Our starting design was a 72-residue minibinder, modelled against a nucleotidyltransferase from Anaerolineae.

Target sequence: MYRCRGAGRFSARQRQGQINRQPEKRIEIELKMANAKQTNLDLSLLEKALTSLSQLYQRVSDPRFMAGQDDVIRWGLQAGLIQNLEFTYEICWKTIKRWLEINATSQMMDGLTRRELFRMAAENHLIISVEDWMVFHDLRNQTSHRYDQELAADAQVLIGDFILAAQNLLTYLKAHND

Starting design: MKEILEKLLEIVKKNSTGPQAEFLTSQVEIMLEMVEDDEKFYKGPEAEYNKKETEKMIKNSIAIIIVLLAAN

Modelled complex:
């Protein structure tokens, strides 16, 4: 009795129709591809901010350079590093929000928490780790009230981690902005 | 806020040279672009909250820039 001739064709059709949640994600991906080709998001502000933060971080992280500065200049460089962290973080989440509004959803994104925003960003491959970006969010909030204190060594490591994550974000955005 | 930042940009360019002037100029230009970005892309009650948060950060940054200029 030969069953393979007819049954195999019908079984293949039924398997294609049973993919849960993939049709919604597939439609979303197809819309992103079409929109990304015609979307022109201005990334110059993010690039300027990230360049400034990275250059300042290299200087502030060099103990020999910092030891050569008087106390006022050393204070100003550390405060400037904190300011550049705050600016760059703010520009990152606002740029993520703009990208998602253009490419991923027709709904307004007002009122989202940072965690919700980063979850959507990770779902769309803009960032790798929601938890890392929540750490950066907490870092930004903690540093915004401490301009008169020296930056702790663990905070300097986290700023370095943020710069790498933001550089990855910018690289992805550039690859999908034309 | 934009008018204050434009005046600060003039002060930085007039009162500093070399790598310090390039750095401070870039800081003021970033702040100007953040203000313009907030006005351009955000409207309604959320935009007013974001504008106030941006202005708070900018006021702190202006103070730091003034200290750095005075230290020269």
């Amino acid at each position: 009795m030969y069953r393979c001739r007819g049954a195999g064709r019908f079984s293949a059709r039924q398997r294609q129709g049973q993919i849960n949640r993939q049709p919604e994600k597939r439609i979303e991906i197809e819309l992103k591809m079409a929109n990304a080709k015609q979307t022109n998001l201005d990334l110059s502000l993010l690039e300027k901010a990230l360049t400034s933060l990275s250059q300042l971080y290299q200087r502030v992280s060099d103990p020999r350079f910092m030891a050569g500065q008087d106390d006022v200049i050393r204070w100003g460089l550390q405060a400037g590093l904190i300011q550049n962290l705050e600016f760059t973080y703010e520009i990152c989440w606002k740029t993520i929000k703009r990208w998602l509004e253009i490419n991923a959803t027709s709904q307004m994104m007002d009122g989202l928490t940072r965690r919700e925003l980063f979850r959507m960003a990770a779902e769309n491959h803009l960032i790798i780790s929601v938890e890392d970006w929540m750490v950066f969010h907490d870092l930004r909030n903690q540093t915004s009230h401490r301009y008169d204190q020296e930056l702790a060594a663990d905070a300097q490591v986290l700023i370095g981690d943020f710069i790498l994550a933001a550089q990855n974000l910018l690289t992805y955005l550039k690859a999908h902005n034309d | 806020m934009k008018e204050i930042l434009e005046k600060l940009l003039e002060i930085v360019k007039k009162n500093s040279t070399g790598p310090q002037a390039e750095f401070l100029t870039s800081q003021v230009e970033i702040m100007l672009e953040m203000v313009e970005d907030d006005e351009k892309f955000y409207k309604g009650p959320e935009a007013e909250y974001n504008k106030k948060e941006t202005e708070k950060m900018i006021k702190n940054s202006i103070a730091i820039i003034i200290v750095l200029l005075a230290a020269n």

The binder lay with its second and third helices against a largely helical face of the target. From its second helix, Ile30 rested on the target's Lys48 and Ala49, Met31 and Met34 met Phe87, and Gln27 hydrogen-bonded to Ser52 and Asn84. Its third helix ran from the target's Trp93 past Phe87 to Trp75.

Every structure and binding outcome here was computed, and none was measured. Each new design was built from, and compared with, the best one so far, which I'll call the template. Substitutions always refer to the binder.

## Positions 33 and 60

We began with Glu33 to Ile and Asn60 to Leu, and predicted binding was much weaker. Ile33 still touched the target's Leu45 but gave up the salt bridge to Lys48, which the binder's Glu29 took over. Leu60 kept its contact with the target's Tyr147 and added Gln83. Burying that polar glutamine under leucine may have been costly, though neither substitution was tested alone.

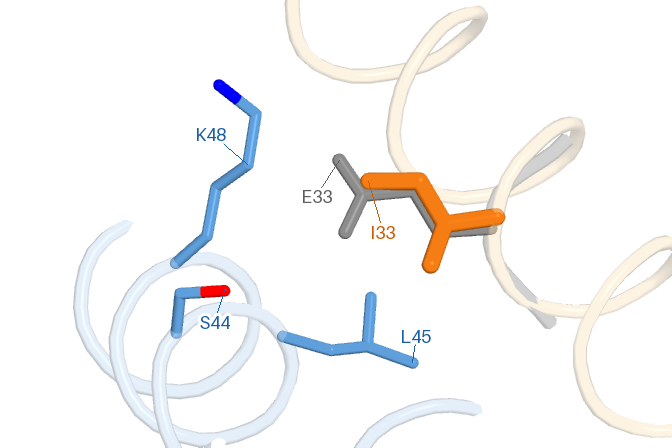
Glu33 to Ile beside target Leu45 and Lys48, with the old side chain gray, the new one orange and the target's residues blue. Here and below, any dashes link polar atoms that lie close in one sampled model; only those that persist from model to model count as bonds in the text.

## Positions 33, 34 and 41

With Glu33 to Trp, Met34 to Leu and Phe41 to Val, the design ranked lower. The binder shifted. Trp33 reached the target's Ile91 and Lys94, Leu34 left the hydrophobic Leu45, Phe87 and Ile91 for Glu90 and Lys94, and Val41 met Asp110 instead of Arg98. Perhaps the bulky tryptophan displaced the helix.

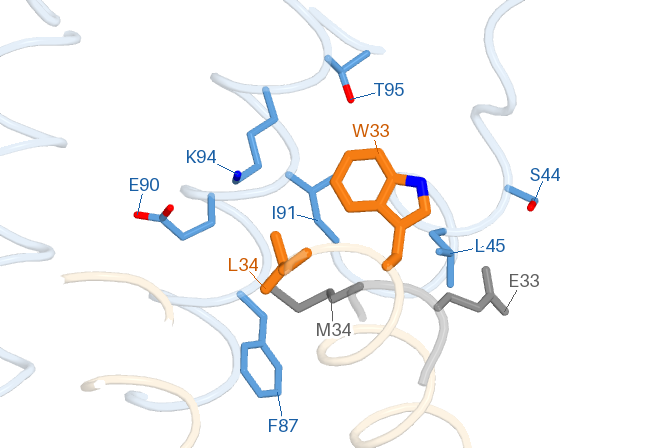
Met34 to Leu and Glu33 to Trp, with target Leu45, Phe87, Ile91 and Lys94.

## Positions 33 and 61

Glu33 to Asp with Ser61 to Lys left predicted binding essentially unchanged. The shorter acid still paired with the target's Lys48, and Lys61 lay against Gln83 and Phe87 as serine had. The starting design remained the template.

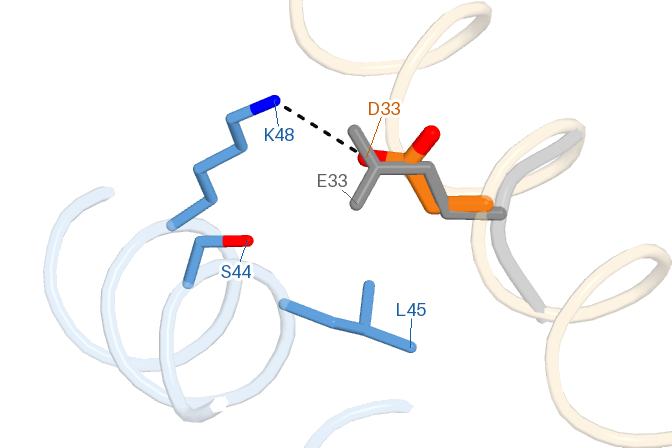
Glu33 to Asp near target Leu45 and Lys48.

## Positions 26 and 42

Next came Ser26 to Leu and Tyr42 to Ala, which were predicted to strengthen binding. In the second helix, serine had made no lasting contact, whereas leucine packed against the target's Lys48 and Ser52. In the loop, alanine surrendered tyrosine's packing on the target's Lys94 and Lys97 and its hydrogen bond to the Lys94 backbone. The new leucine contact may have outweighed those losses. This design became the template.

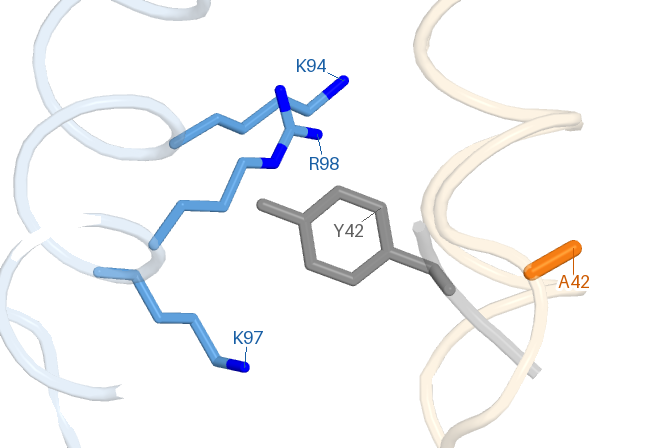
Tyr42 to Ala, with target Lys94, Lys97 and Arg98.

## Positions 23 and 30

After Phe23 to Thr and Ile30 to Glu, the design ranked far lower. It could not be placed reliably on the target. Phe23 had covered the target's Leu56, and Ile30 had sat on Lys48 and Ala49. Shrinking one hydrophobic side chain and charging the other plausibly undid the second helix's seating.

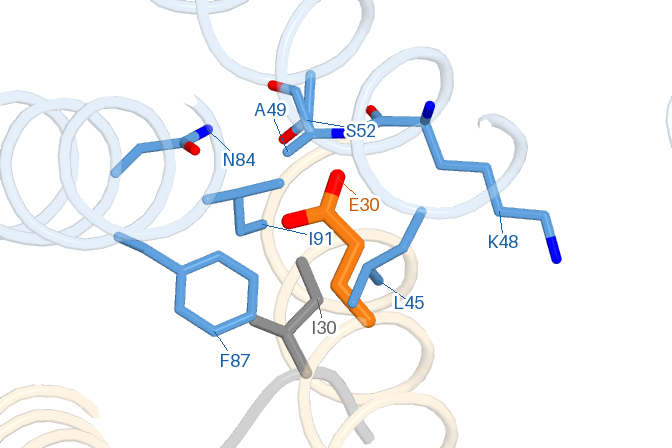
Ile30 to Glu among target Lys48, Ala49 and Phe87.

## Positions 33 and 41

For Glu33 to Gly with Phe41 to Tyr, predicted binding was stronger. Glycine only grazed the target's Leu45 and lost the Lys48 salt bridge, while tyrosine rested on Arg98 as phenylalanine had. These contacts don't explain the gain. They did suggest that the bridge was dispensable, so the earlier trouble with Ile33 and Trp33 may have reflected bulk or the accompanying substitutions. Both changes entered the template.

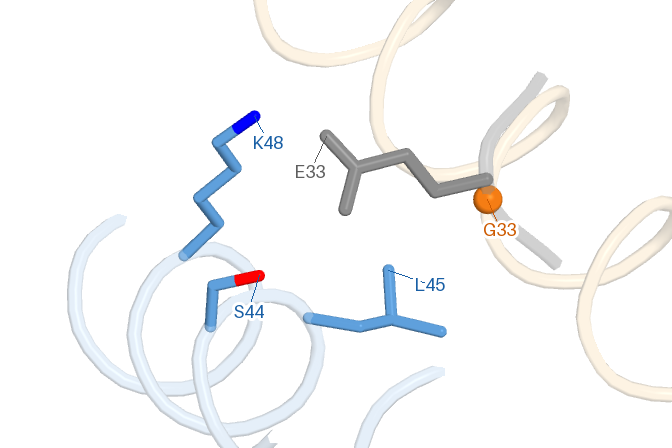
Glu33 to Gly beside target Leu45 and Lys48.

## Positions 46, 57 and 61

Three substitutions in the third helix, Glu46 to Asp, Met57 to Ala and Ser61 to Gly, reduced predicted binding. Asp46 gained packing and a backbone hydrogen bond with the target's Asp110. But Ala57 no longer reached the target's Glu90, and Gly61 scarcely met Phe87. Thinner packing, along with glycine's tendency to loosen a helix, could account for the decline.

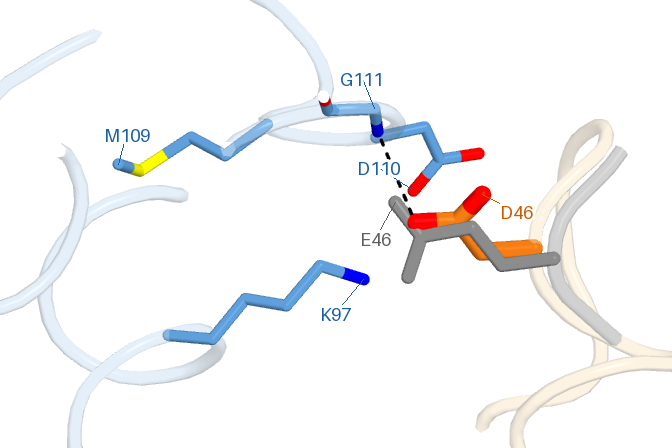
Glu46 to Asp near target Asp110 and Gly111.

## Positions 26 and 37

Leu26 to Ile and Asp37 to Leu produced a design that ranked about level with the template, which was kept. Ile26 held the target's Lys48 but not Ser52. Leu37 stayed on the target's Leu45 and exchanged a salt bridge with Arg98 for packing on Lys94, apparently a tolerable trade.

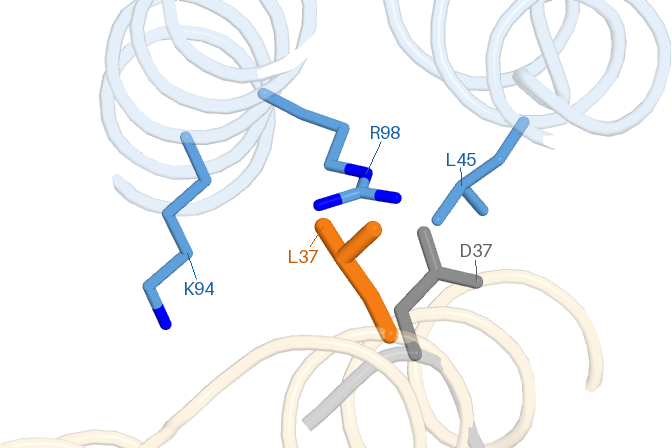
Asp37 to Leu, with target Leu45, Lys94 and Arg98.

## Positions 23, 46 and 50

With Phe23 to Tyr, Glu46 to Asp and Asn50 to Glu, predicted binding was improved. Tyr23 preserved the ring contact with the target's Leu56 and added a hydrogen bond to Asn84. Asp46 again engaged the target's Asp110, despite their shared charge. Where Asn50 had only brushed the target's Trp93 and Lys94, glutamate packed against both and formed a salt bridge with Lys97. Any of these could have helped, and all three were carried forward in the template.

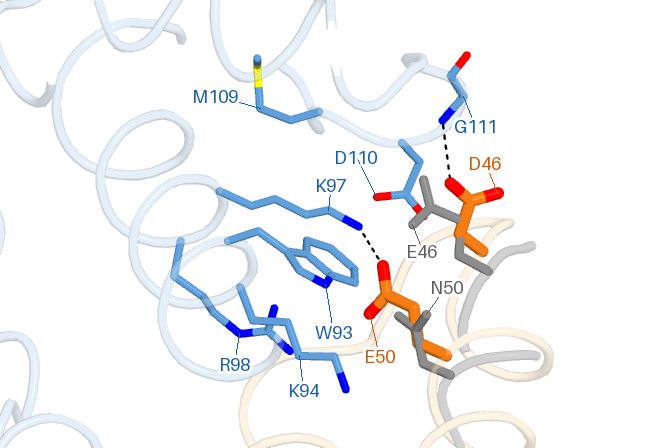
Glu46 to Asp and Asn50 to Glu, with target Trp93, Lys94, Lys97 and Asp110.

## Positions 17, 20 and 45

Thr17 to Lys, Gln20 to Met and Pro45 to Glu made no clear difference to predicted binding. Loop position 17 stayed away from the target, while Met20 found the target's Ile73. Glu45 gained a backbone hydrogen bond to the target's Asp110, but brought a like charge close, and the binder's Asp46 lost its own such bond. Gains and losses may have cancelled, and the template stood.

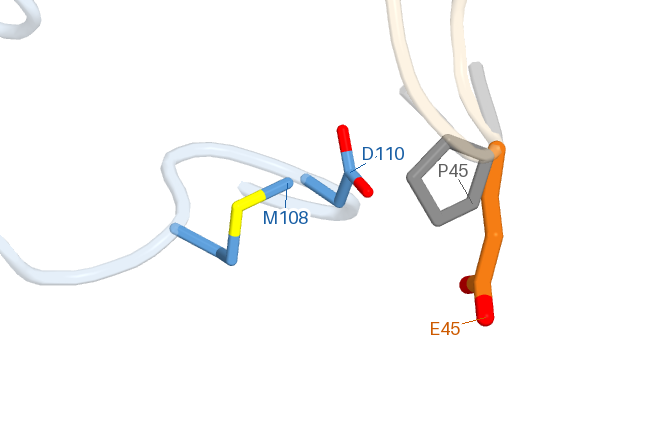
Pro45 to Glu beside target Met108 and Asp110.

## Positions 29 and 38

Glu29 to Leu with Asp38 to Ala was predicted to weaken binding. Glu29 had hardly reached the target's Lys48, and leucine found no stable partner. Asp38, however, had formed salt bridges with the target's Lys94 and Arg98. Alanine could make neither, which seemed the likelier cause.

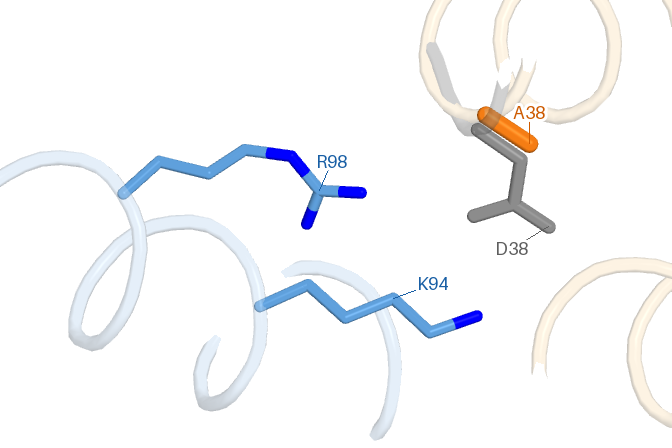
Asp38 to Ala facing target Lys94 and Arg98.

## Positions 34 and 54

The design carrying Met34 to Ile and Thr54 to Gln ranked far lower, with no trustworthy bound arrangement. In the template, Met34 lay on the target's Phe87 and Ile91, and Thr54 hydrogen-bonded to Lys94. A branched isoleucine might not fit where flexible methionine had, and the longer glutamine might have misplaced the hydrogen bond.

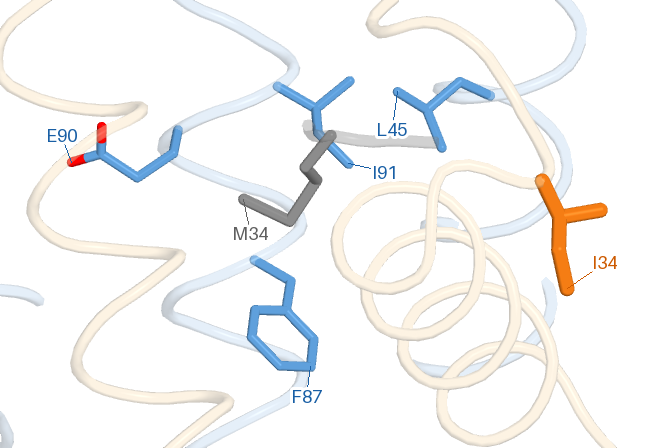
Met34 to Ile, laid onto the template's pose, with target Phe87 and Ile91.

## Positions 34, 45 and 68

Under Met34 to Lys, Pro45 to Ile and Leu68 to Phe, predicted binding was sharply reduced. The binder's position was too uncertain to read new contacts. Lysine would have brought charge to the target's Phe87 and Ile91, and phenylalanine might have crowded Gly76, where leucine had fitted. Isoleucine also replaced the proline that had rested on the target's Asp110.

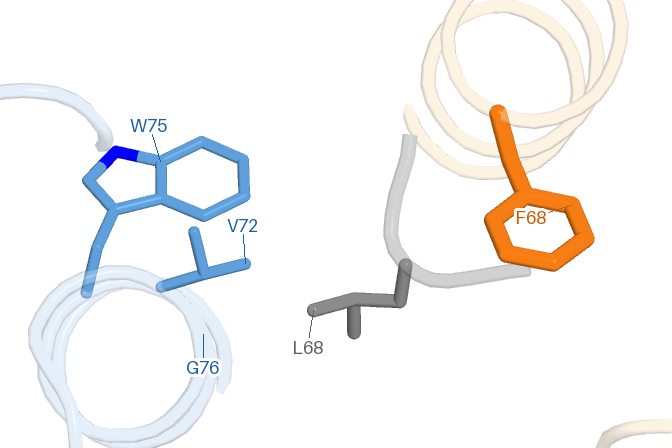
Leu68 to Phe, laid onto the template's pose, near target Val72, Trp75 and Gly76.

## Positions 38 and 41

When Asp38 to Ala was paired with Tyr41 to Asp, predicted binding was much weaker. Alanine again lost the bridges to the target's Lys94 and Arg98. Asp41 formed its own bridge to Arg98, but tyrosine's packing on that arginine and on the target's Leu41 disappeared. A relocated charge seemed a poor replacement for the acid and ring together.

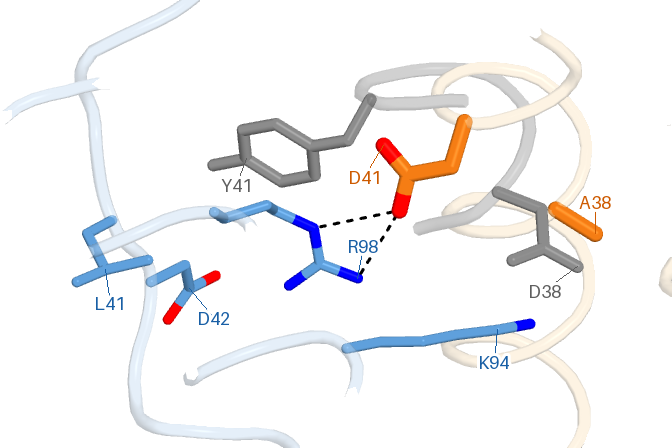
Tyr41 to Asp and Asp38 to Ala, with target Leu41, Lys94 and Arg98.

## Positions 50 and 64

Predicted binding was about unchanged by Glu50 to Ile and Ile64 to Leu. Ile50 kept the target's Trp93 but lost Lys94 and the Lys97 salt bridge, while removing a negative charge near Asp110. That bridge therefore looked inessential. Leu64 retained the target's Ala79 and Gln83 and let go of Trp75 and Tyr147. Neither substitution was adopted.

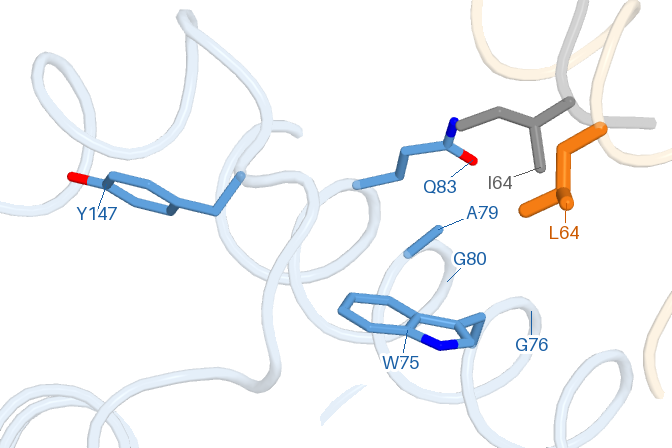
Ile64 to Leu among target Trp75, Ala79, Gln83 and Tyr147.

## Positions 45 and 51

With Pro45 to Glu and Lys51 to Ile, the design ranked much the same as the template and did not replace it. Neither residue at position 51 held onto the target. Glu45 once more took over the backbone hydrogen bond to the target's Asp110, as the binder's Asp46 paired with Lys97. The contacts seemed merely to have been rearranged.

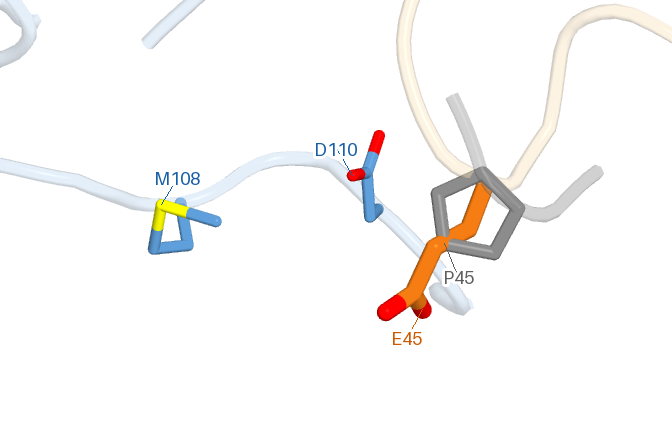
Pro45 to Glu, with target Met108 and Asp110.

## What the predictions favored

The best design overall was the template that emerged from the substitutions at positions 23, 46 and 50.

Final design: MKEILEKLLEIVKKNSTGPQAEYLTLQVEIMLGMVEDDEKYAKGPDAEYEKKETEKMIKNSIAIIIVLLAAN

It carried Phe23 to Tyr, Ser26 to Leu, Glu33 to Gly, Phe41 to Tyr, Tyr42 to Ala, Glu46 to Asp and Asn50 to Glu. It ranked far higher than the start, with a confidently predicted interface.

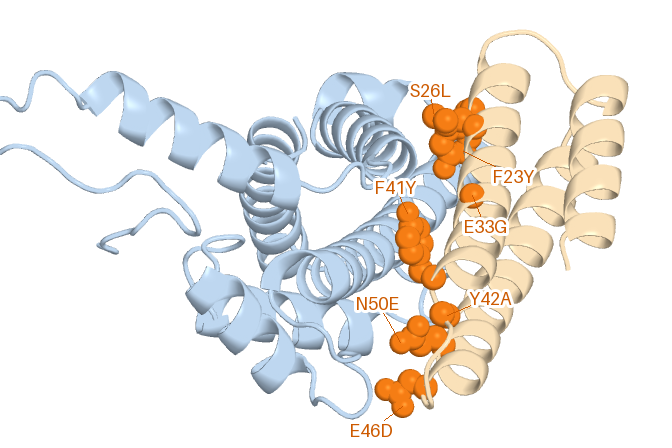
The final complex, with the target pale blue, the binder pale orange and side chains that differ from the start as orange spheres.

So what did this target want? Because substitutions came in groups, each preference is an inference. The predictions favored a hydrophobic center, with the binder's Ile30, Met31, Met34 and Met57 around the target's Phe87. Beside it, they favored an aromatic ring at binder position 23 over the target's Leu56, and an aliphatic side chain at 26 against Lys48. The binder's Gln27 and Thr54 supplied hydrogen bonds, and Ile64, Val67 and Leu68 covered the region around the target's Trp75.

At the target's basic patch of Lys94 and Arg98, the predictions favored an acid at binder position 38 and an aromatic ring at 41. Small or acidic residues suited position 33, while 37, 50 and 64 tolerated the alternatives tried. The changes to avoid, judging from the lower-ranked designs, were replacing Met34, charging position 30, putting a large hydrophobic residue at 33, removing the acid at 38, and shrinking the side chains at 23, 41 or 57.